# Redesigning a minibinder against ribosomal protein uS2

The target is the bacterial small ribosomal subunit protein uS2.

Target sequence: MSVVNMKHLLEAGVHFGHQTKRWNPKMRPFIFTARNGIHIIDLRITAEKCEQAYATVRQIAQSGGNIVFVGTKKQAQDIVKDEAKRCGAHYVNQRWFGGTLTNFVTIHTRIEKLRELEEKEVTGELKRLPIKEYMGYKKEREKLQKFLDGLRNMDTLPQAIFVTDTHKDRAAIIEARKQNITVIAIVDTNSDPDEIDIPIPGNDDAIRSIKFFTQLIASAMIEGREGVDVMRPSEEDEEENETVSMEEVVAQEVLIDNIENFDGSEEVKKPDVEVKYSQYDEEE

Starting binder: DDDDEEVEERKEKAKELIEASREIIKDLRENADEGDEELIEMLEILEDLPEKQEKELDKVEDLDSPEYKRFIDLMLQGYELMMKIYDR

Here is the predicted structure of the unmutated complex.
Amino acid sequence: MSVVNMKHLLEAGVHFGHQTKRWNPKMRPFIFTARNGIHIIDLRITAEKCEQAYATVRQIAQSGGNIVFVGTKKQAQDIVKDEAKRCGAHYVNQRWFGGTLTNFVTIHTRIEKLRELEEKEVTGELKRLPIKEYMGYKKEREKLQKFLDGLRNMDTLPQAIFVTDTHKDRAAIIEARKQNITVIAIVDTNSDPDEIDIPIPGNDDAIRSIKFFTQLIASAMIEGREGVDVMRPSEEDEEENETVSMEEVVAQEVLIDNIENFDGSEEVKKPDVEVKYSQYDEEE
Amino acid sequence: DDDDEEVEERKEKAKELIEASREIIKDLRENADEGDEELIEMLEILEDLPEKQEKELDKVEDLDSPEYKRFIDLMLQGYELMMKIYDR
């Protein structure tokens, strides 16, 4: 309840399902209603699943575990990389190689090779080779880096994966299930939610929607590792805001709008802290 | 701006949602118990929302604007009212 509210979900645009006529009937429990070919996702369920996902990921991080963010769709690639790096998690944003989880020994060997080539580049050892051999190793390092950069620190299997598109990255889901790794995923109206342990109903195509859910998972990792509510409002704060939000929220918006015109002095410093969170309606 | 295409796509989808909500509201009114005063009051508020939503949406030029925030508040109000009605 306090981690996500329906206003945040609406702002992110998560409630629009796919406009296609090919919805998956298994998604019916997550669809509030449909009219004119538009399936409207029940955001009360989305908020509930977000809370469940947040708690699960926080607990994984508290126990010293880790997760893999998976998003190979163009809209998700940078988001997944940036958020995984922000929270110290692993990621796959280019292509999911078969066996990444189910044949981890082989993938780990490739990760070790990447680290070896990077070390030799830094020490200058590779520059001592004939140019043909150096270029061969450079090419190999760049290929491994492109596809395995997000996994470089993965010494053991993750406790969960977060998948942004259940169709595009289905291979990751299949492997995680075979390894009994918890699958958390955004499920859109054409998804099969039965394959997902924590299905989060939402739009899986819009950048702002993908970013919203990915940031949520990353914040849960950060909270679990630091043991503090750094990125999440406390339940008391969120309930307090909801309780007084009518008058207090409006007052904040008015004040920040009046102050937001900063040529100046406050634009750089003051808004950076709190105005960023409320730049749209309150810039203080 | 790189966001212009996203803004227009978001507005187009939002307009489709507003039209879908008009059909939902029509169905809710047709099935409403006219003797349920609380329900009728909620329906009257809900029926006024699509036009307000569309007016604010038409003003939106970027997703960080006050107009978009006002549009989102109107959408939230409509969504909460629909939920209350369906939960009765």
């Amino acid at each position: 309840m306090s981690v996500v509210n329906m206003k945040h979900l609406l702002e992110a645009g998560v409630h629009f399902g796919h406009q296609t006529k090919r919805w998956n009937p298994k998604m019916r429990p997550f669809i509030f209603t449909a009219r004119n070919g538009i399936h409207i996702i029940d955001l009360r369920i989305t908020a509930e699943k977000c809370e469940q996902a947040y708690a699960t990921v926080r607990q994984i991080a508290q126990s010293g575990g880790n997760i893999v963010f998976v998003g190979t769709k163009k809209q998700a690639q940078d988001i997944v990389k940036d958020e995984a790096k922000r929270c110290g998690a692993h990621y796959v944003n280019q292509r999911w190689f078969g066996g990444t989880l189910t044949n981890f020994v082989t993938i780990h060997t490739r990760i070790e090779k990447l680290r070896e080539l990077e070390e030799k580049e830094v020490t200058g050892e590779l520059k001592r080779l004939p140019i043909k051999e150096y270029m061969g190793y450079k090419k190999e390092r760049e290929k491994l880096q492109k596809f395995l950069d997000g996994l470089r620190n993965m010494d053991t299997l993750p406790q969960a994966i977060f998948v942004t598109d259940t169709h595009k990255d289905r291979a990751a889901i299949i492997e995680a299930r075979k390894q009994n790794i918890t699958v958390i995923a955004i499920v859109d109206t054409n998804s099969d939610p039965d394959e997902i342990d924590i299905p989060i109903p939402g739009n899986d195509d819009a950048i702002r929607s993908i970013k919203f859910f990915t940031q949520l998972i990353a914040s849960a990792m950060i909270e679990g590792r630091e043991g503090v509510d750094v990125m999440r409002p406390s339940e008391e704060d969120e309930e307090e805001n909801e309780t007084v939000s009518m008058e207090e929220v409006v007052a904040q918006e008015v004040l920040i709008d009046n102050i937001e015109n900063f040529d100046g002095s406050e634009e750089v410093k003051k808004p950076d802290v709190e105005v960023k969170y409320s730049q749209y309606d309150e810039e203080e | 701006d790189d966001d212009d295409e996203e803004v227009e796509e978001r507005k187009e989808k939002a307009k489709e949602l507003i039209e879908a909500s008009r059909e939902i509201i029509k169905d809710l009114r047709e099935n409403a118990d006219e003797g349920d005063e609380e329900l009728i009051e909620m329906l009257e508020i809900l029926e006024d929302l699509p036009e307000k939503q569309e007016k604010e949406l038409d003003k939106v030029e970027d997703l960080d604007s006050p107009e978009y925030k006002r549009f989102i508040d109107l959408m939230l109000q409509g969504y909460e009212l629909m939920m209350k009605i369906y939960d009765r």

All structures and effects described here come from computational prediction of the interface, not from measurement.

## Round 1: L63Q+D64L

The L63Q+D64L variant is predicted to bind less avidly than the starting design, so we keep the original. In the binder's loop, Leu63 rests against target Arg208 and Asp64 forms a salt bridge with it. The variant cannot be placed reliably, so losing both interactions together is only a plausible explanation.

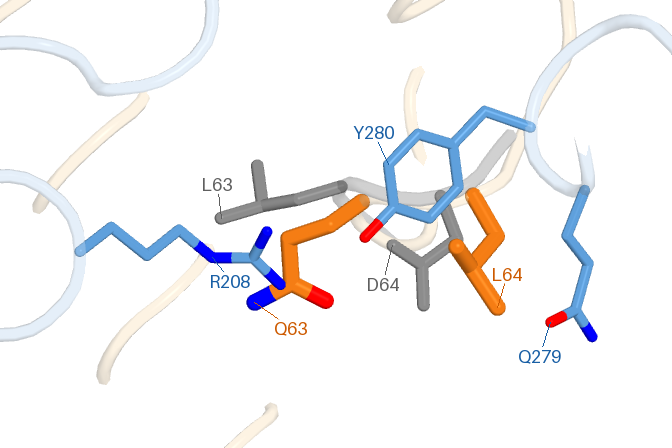
L63Q+D64L overlaid on the earlier pose near target Arg208, with old side chains gray, new ones orange and target residues blue. Only one of the repeated predictions is pictured each time, with dashes for its possible hydrogen bonds; the text counts only contacts that most of the models share.

## Round 2: L63V+D87E

With L63V+D87E in place, predicted binding is about the same as for the working design, which we retain. The binder docks differently, and the shorter Val63 loses touch with target Arg208. In helix 3, Glu87 preserves the salt bridge Asp87 made to target Arg44, suggesting either acid can serve.

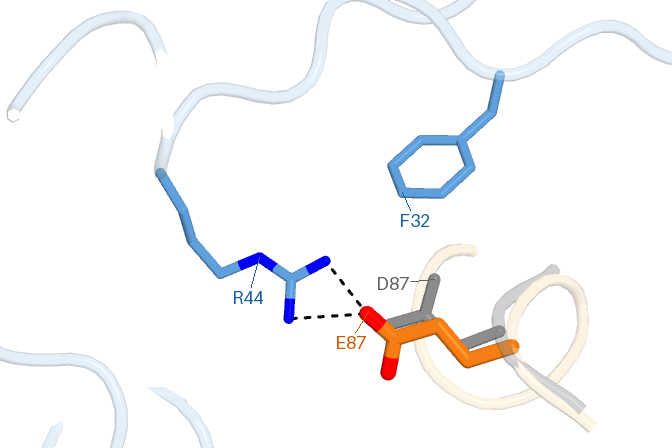
D87E beside target Phe32 and Arg44.

## Round 3: E80Q+M83Y

When E80Q+M83Y is modeled, the complex is greatly stabilized, and this becomes the working design. Both swaps lie in helix 3. Met83 lay against target Phe32 and Arg44; Tyr83 keeps those contacts, reaches Met6, and hydrogen-bonds to Asp42 and the Leu43 backbone. A ring tipped with a hydroxyl seems well suited to this partly greasy, partly polar site.

Glu80 only grazed target Met6, whereas Gln80 meets Ile259. The gain comes despite binder Tyr79 losing its hydrogen bonds to the target backbone, and we cannot divide the credit between the swaps.

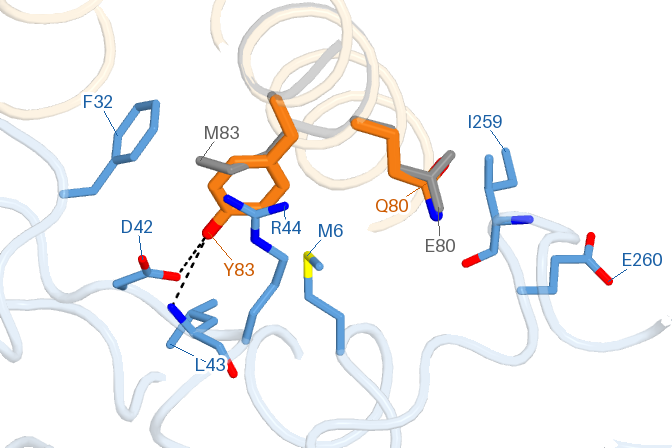
E80Q+M83Y among target Met6, Phe32, Asp42, Leu43, Arg44 and Ile259.

## Round 4: E6A+L17F+L76F

Predicted binding after E6A+L17F+L76F remains comparable, and the swaps are dropped. In helix 1, Ala6 gives up a marginal contact with target Arg208, while Phe17 trades target Ile38 for His15, keeping Phe16 and Ile40. In helix 3, Phe76 adds target Lys7 to Met6 and Leu10. The larger rings fit, but the binder shifts, gaining some contacts and shedding others.

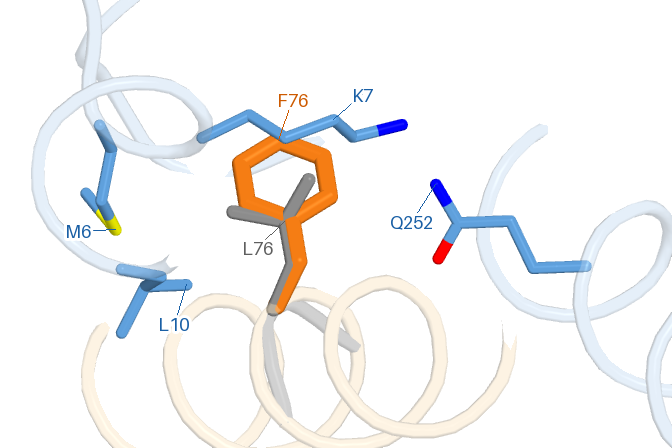
L76F against target Met6, Lys7 and Leu10.

## Round 5: I24Y+I72K

Per the model, binding after I24Y+I72K moves sharply downward, so the working design stands. Binder Ile24 sat against target Thr33 and Arg35, and Ile72 against Leu10 and Glu11. No dependable pose emerges. Tyrosine may crowd the first site, or lysine may bring a charge too close to the target's leucine.

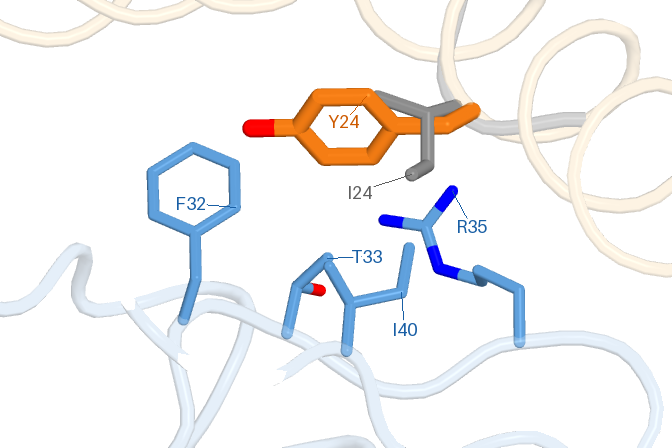
I24Y overlaid on the earlier pose near target Phe32, Thr33, Arg35 and Ile40.

## Round 6: K13M+D64Q

Against the working design, K13M+D64Q ties on predicted affinity and is set aside. Met13 lies against target Phe16 as Lys13 did, probably because both offer a long aliphatic stretch. Gln64 reduces the salt bridge with target Arg208 to a glancing touch. That bridge looks dispensable, although a new hydrogen bond from binder Tyr68 to the target's Glu11 backbone may compensate.

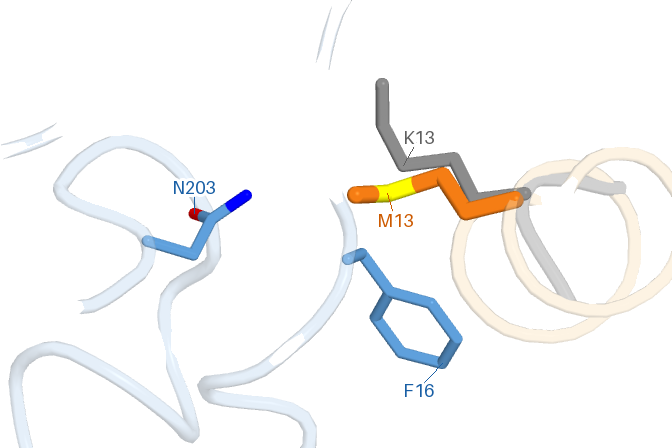
K13M near target Phe16 and Asn203.

## Round 7: E6D+E23D+Q80L

The E6D+E23D+Q80L variant is expected to bind about as well as the working design and is not kept. Asp6 falls short of target Arg208, and Asp23 exchanges contact with target Arg35 for a hydrogen bond to Asn36. Leu80 leaves target Ile259 and merely brushes Met6. This hints that the Ile259 contact was not the main benefit in round 3.

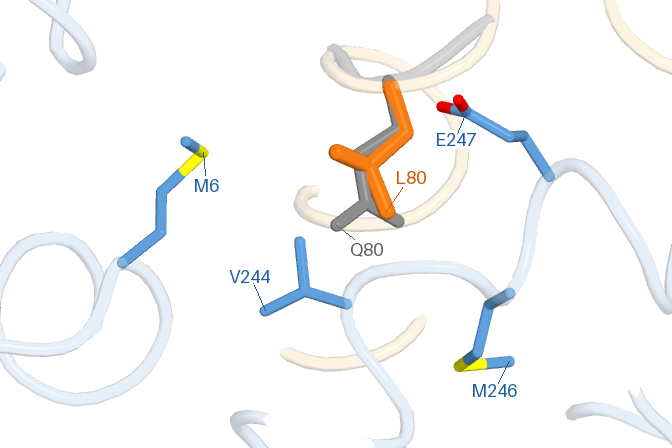
Q80L with target Met6, Val244, Met246 and Glu247.

## Round 8: E23D+Y68V

With E23D+Y68V in place, predicted binding is far weaker, and we discard the pair. Binder Glu23 leaned on target Arg35, while Tyr68 in helix 3 only skimmed target Leu10 and Glu11; the variant has no reliable placement. Since E23D was tolerated in round 7, suspicion falls on Y68V, though the tyrosine's light contacts do not explain so large a loss.

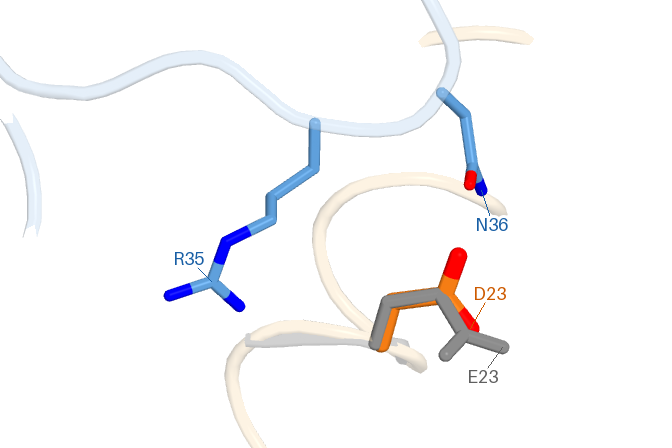
E23D overlaid on the earlier pose near target Arg35 and Asn36.

## Round 9: A14S+E16K

When A14S+E16K is modeled, the complex is stabilized, and both helix 1 swaps enter the working design. Ser14 touches target Phe16 as Ala14 did, while Lys16 makes less contact with target Ile38 than Glu16. The pose shifts, but these contacts do not account for the gain. Reversing a charge might suit this acidic target overall.

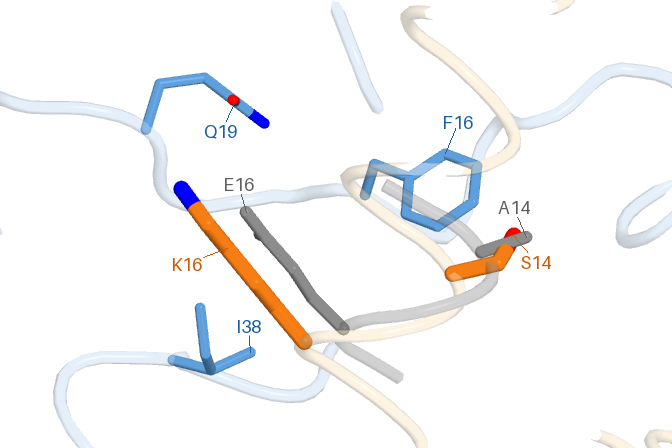
A14S+E16K beside target Phe16, Gln19 and Ile38.

## Round 10: E41K+L76S

Predicted binding after E41K+L76S remains comparable, leaving the working design unchanged. Neither glutamate nor lysine at binder position 41, in helix 2, engages the target consistently. Ser76 loosens the leucine's contact with target Met6 and Leu10, while binder Ile72 picks up target Lys7. Position 76 seems forgiving about size.

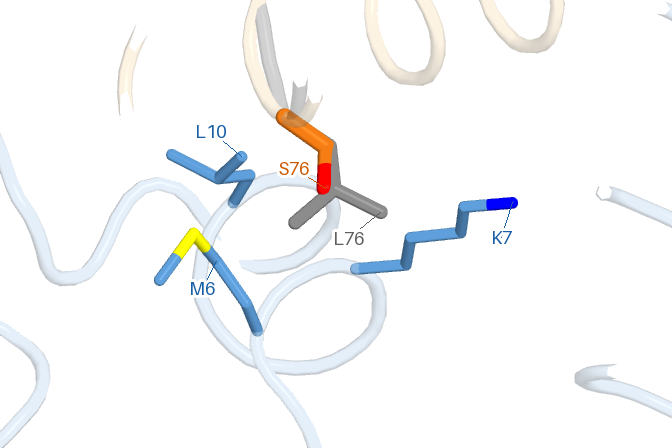
L76S facing target Met6, Lys7 and Leu10.

## Round 11: R10M+E41K+I72V

Per the model, binding after R10M+E41K+I72V moves upward, and we carry all three forward. Binder Arg10 hydrogen-bonded to the target backbone at Glu11 and Ala12 but sat near the like-charged Arg208. Met10 gives up those bonds and keeps the contact with target Phe16, presumably relieving the repulsion.

Lys41 now forms a salt bridge with target Glu253, and Val72 retains the isoleucine's contacts with target Leu10 and Glu11. Binder Tyr68 also hydrogen-bonds to the Glu11 backbone. E41K made no bridge in round 10, so its contribution may depend on the shifted pose.

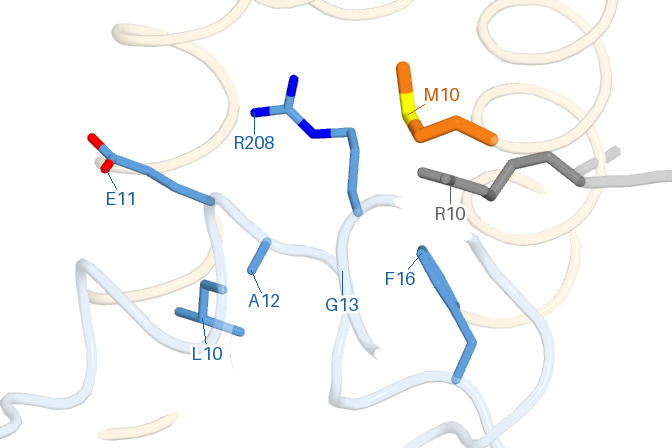
R10M near target Glu11, Ala12, Phe16 and Arg208.

## Round 12: K13D+I24V

Against the working design, K13D+I24V loses on predicted affinity and is dropped. Asp13 no longer reaches target Phe16, and Val24 keeps target Arg35 but loses Thr33. Short, charged aspartate is probably a poor substitute for the lysine or methionine that covered the ring, though either swap could be responsible.

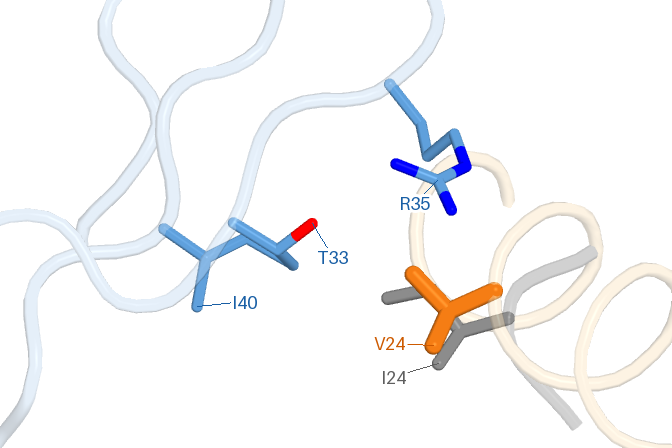
I24V near target Thr33, Arg35 and Ile40.

## Round 13: K16R+L17I+L76I

The K16R+L17I+L76I variant is predicted to bind less avidly, so the working design stays. Arg16 makes fuller contact with target Ile38, Ile17 moves from target Ile40 to Phe16, and Ile76 adds target Lys7 to Met6 and Leu10. Losing Ile40 may matter, as may isoleucine's branching close to the helical backbone, but the contacts single out no cause.

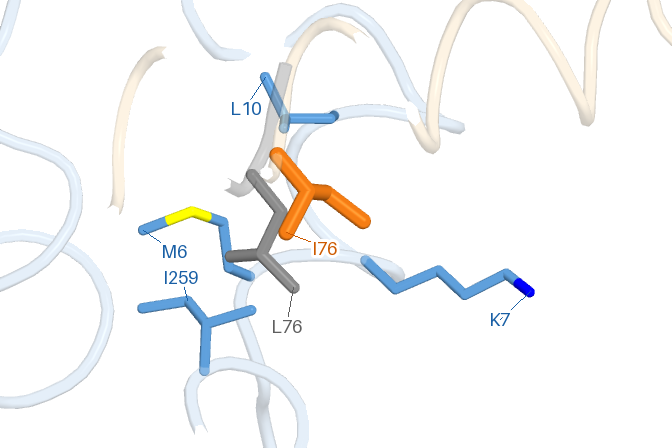
L76I beside target Met6, Lys7 and Leu10.

## Round 14: I24V+D48K

With I24V+D48K in place, predicted binding is about the same, and the pair is not adopted. Val24 again loses target Thr33. In helix 2, Asp48 had no lasting contact, whereas Lys48 forms salt bridges with target Glu253 and Asp257, and its neighbors meet target Met246 and Glu253. Either these gains offset the valine, or both swaps matter little and K13D caused the loss in round 12.

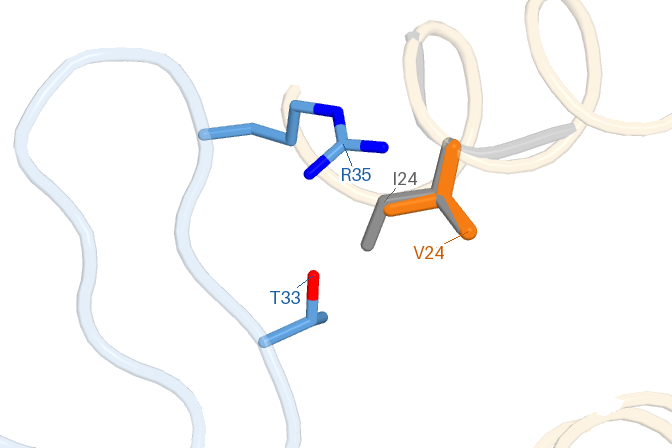
I24V beside target Thr33 and Arg35.

## What the predictions favor

The best design is that of round 11, carrying R10M+A14S+E16K+E41K+I72V+E80Q+M83Y. It has a confidently modeled interface and is predicted to bind far better than the start.

Final binder: DDDDEEVEEMKEKSKKLIEASREIIKDLRENADEGDEELIKMLEILEDLPEKQEKELDKVEDLDSPEYKRFVDLMLQGYQLMYKIYDR

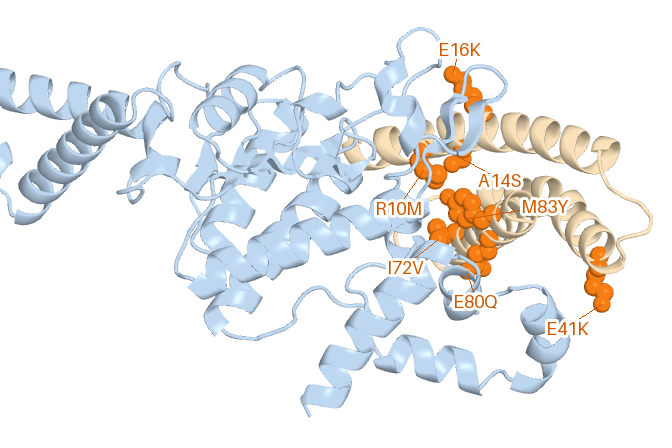
The final complex, with the target pale blue, the binder pale orange and side chains that differ from the start as orange spheres.

The predictions favor nonpolar cover for the target's hydrophobic patches. In binder helix 1, Met10 and a long side chain at 13 cover target Phe16, while Leu17 meets Ile40. In helix 3, Val72, Leu76 and Tyr79 cover the target's Met6 and Leu10 patch, and Met82, Tyr83 and Tyr86 gather around its Phe32. Tyr83, with both a ring and a hydrogen-bonding tip, belongs to the largest gain.

Around these patches, the modeled charges are complementary: binder acids at 27, 73 and 87 pair with target Arg35, Lys7 and Arg44, and binder Lys41 pairs with target Glu253.

The predictions argue for keeping Tyr68 and an aliphatic residue at binder position 24, and for avoiding positive charge near target Arg208, aspartate at 13, lysine at 72, and changing Leu63 and Asp64 together. Each of these lessons is an inference from combined swaps.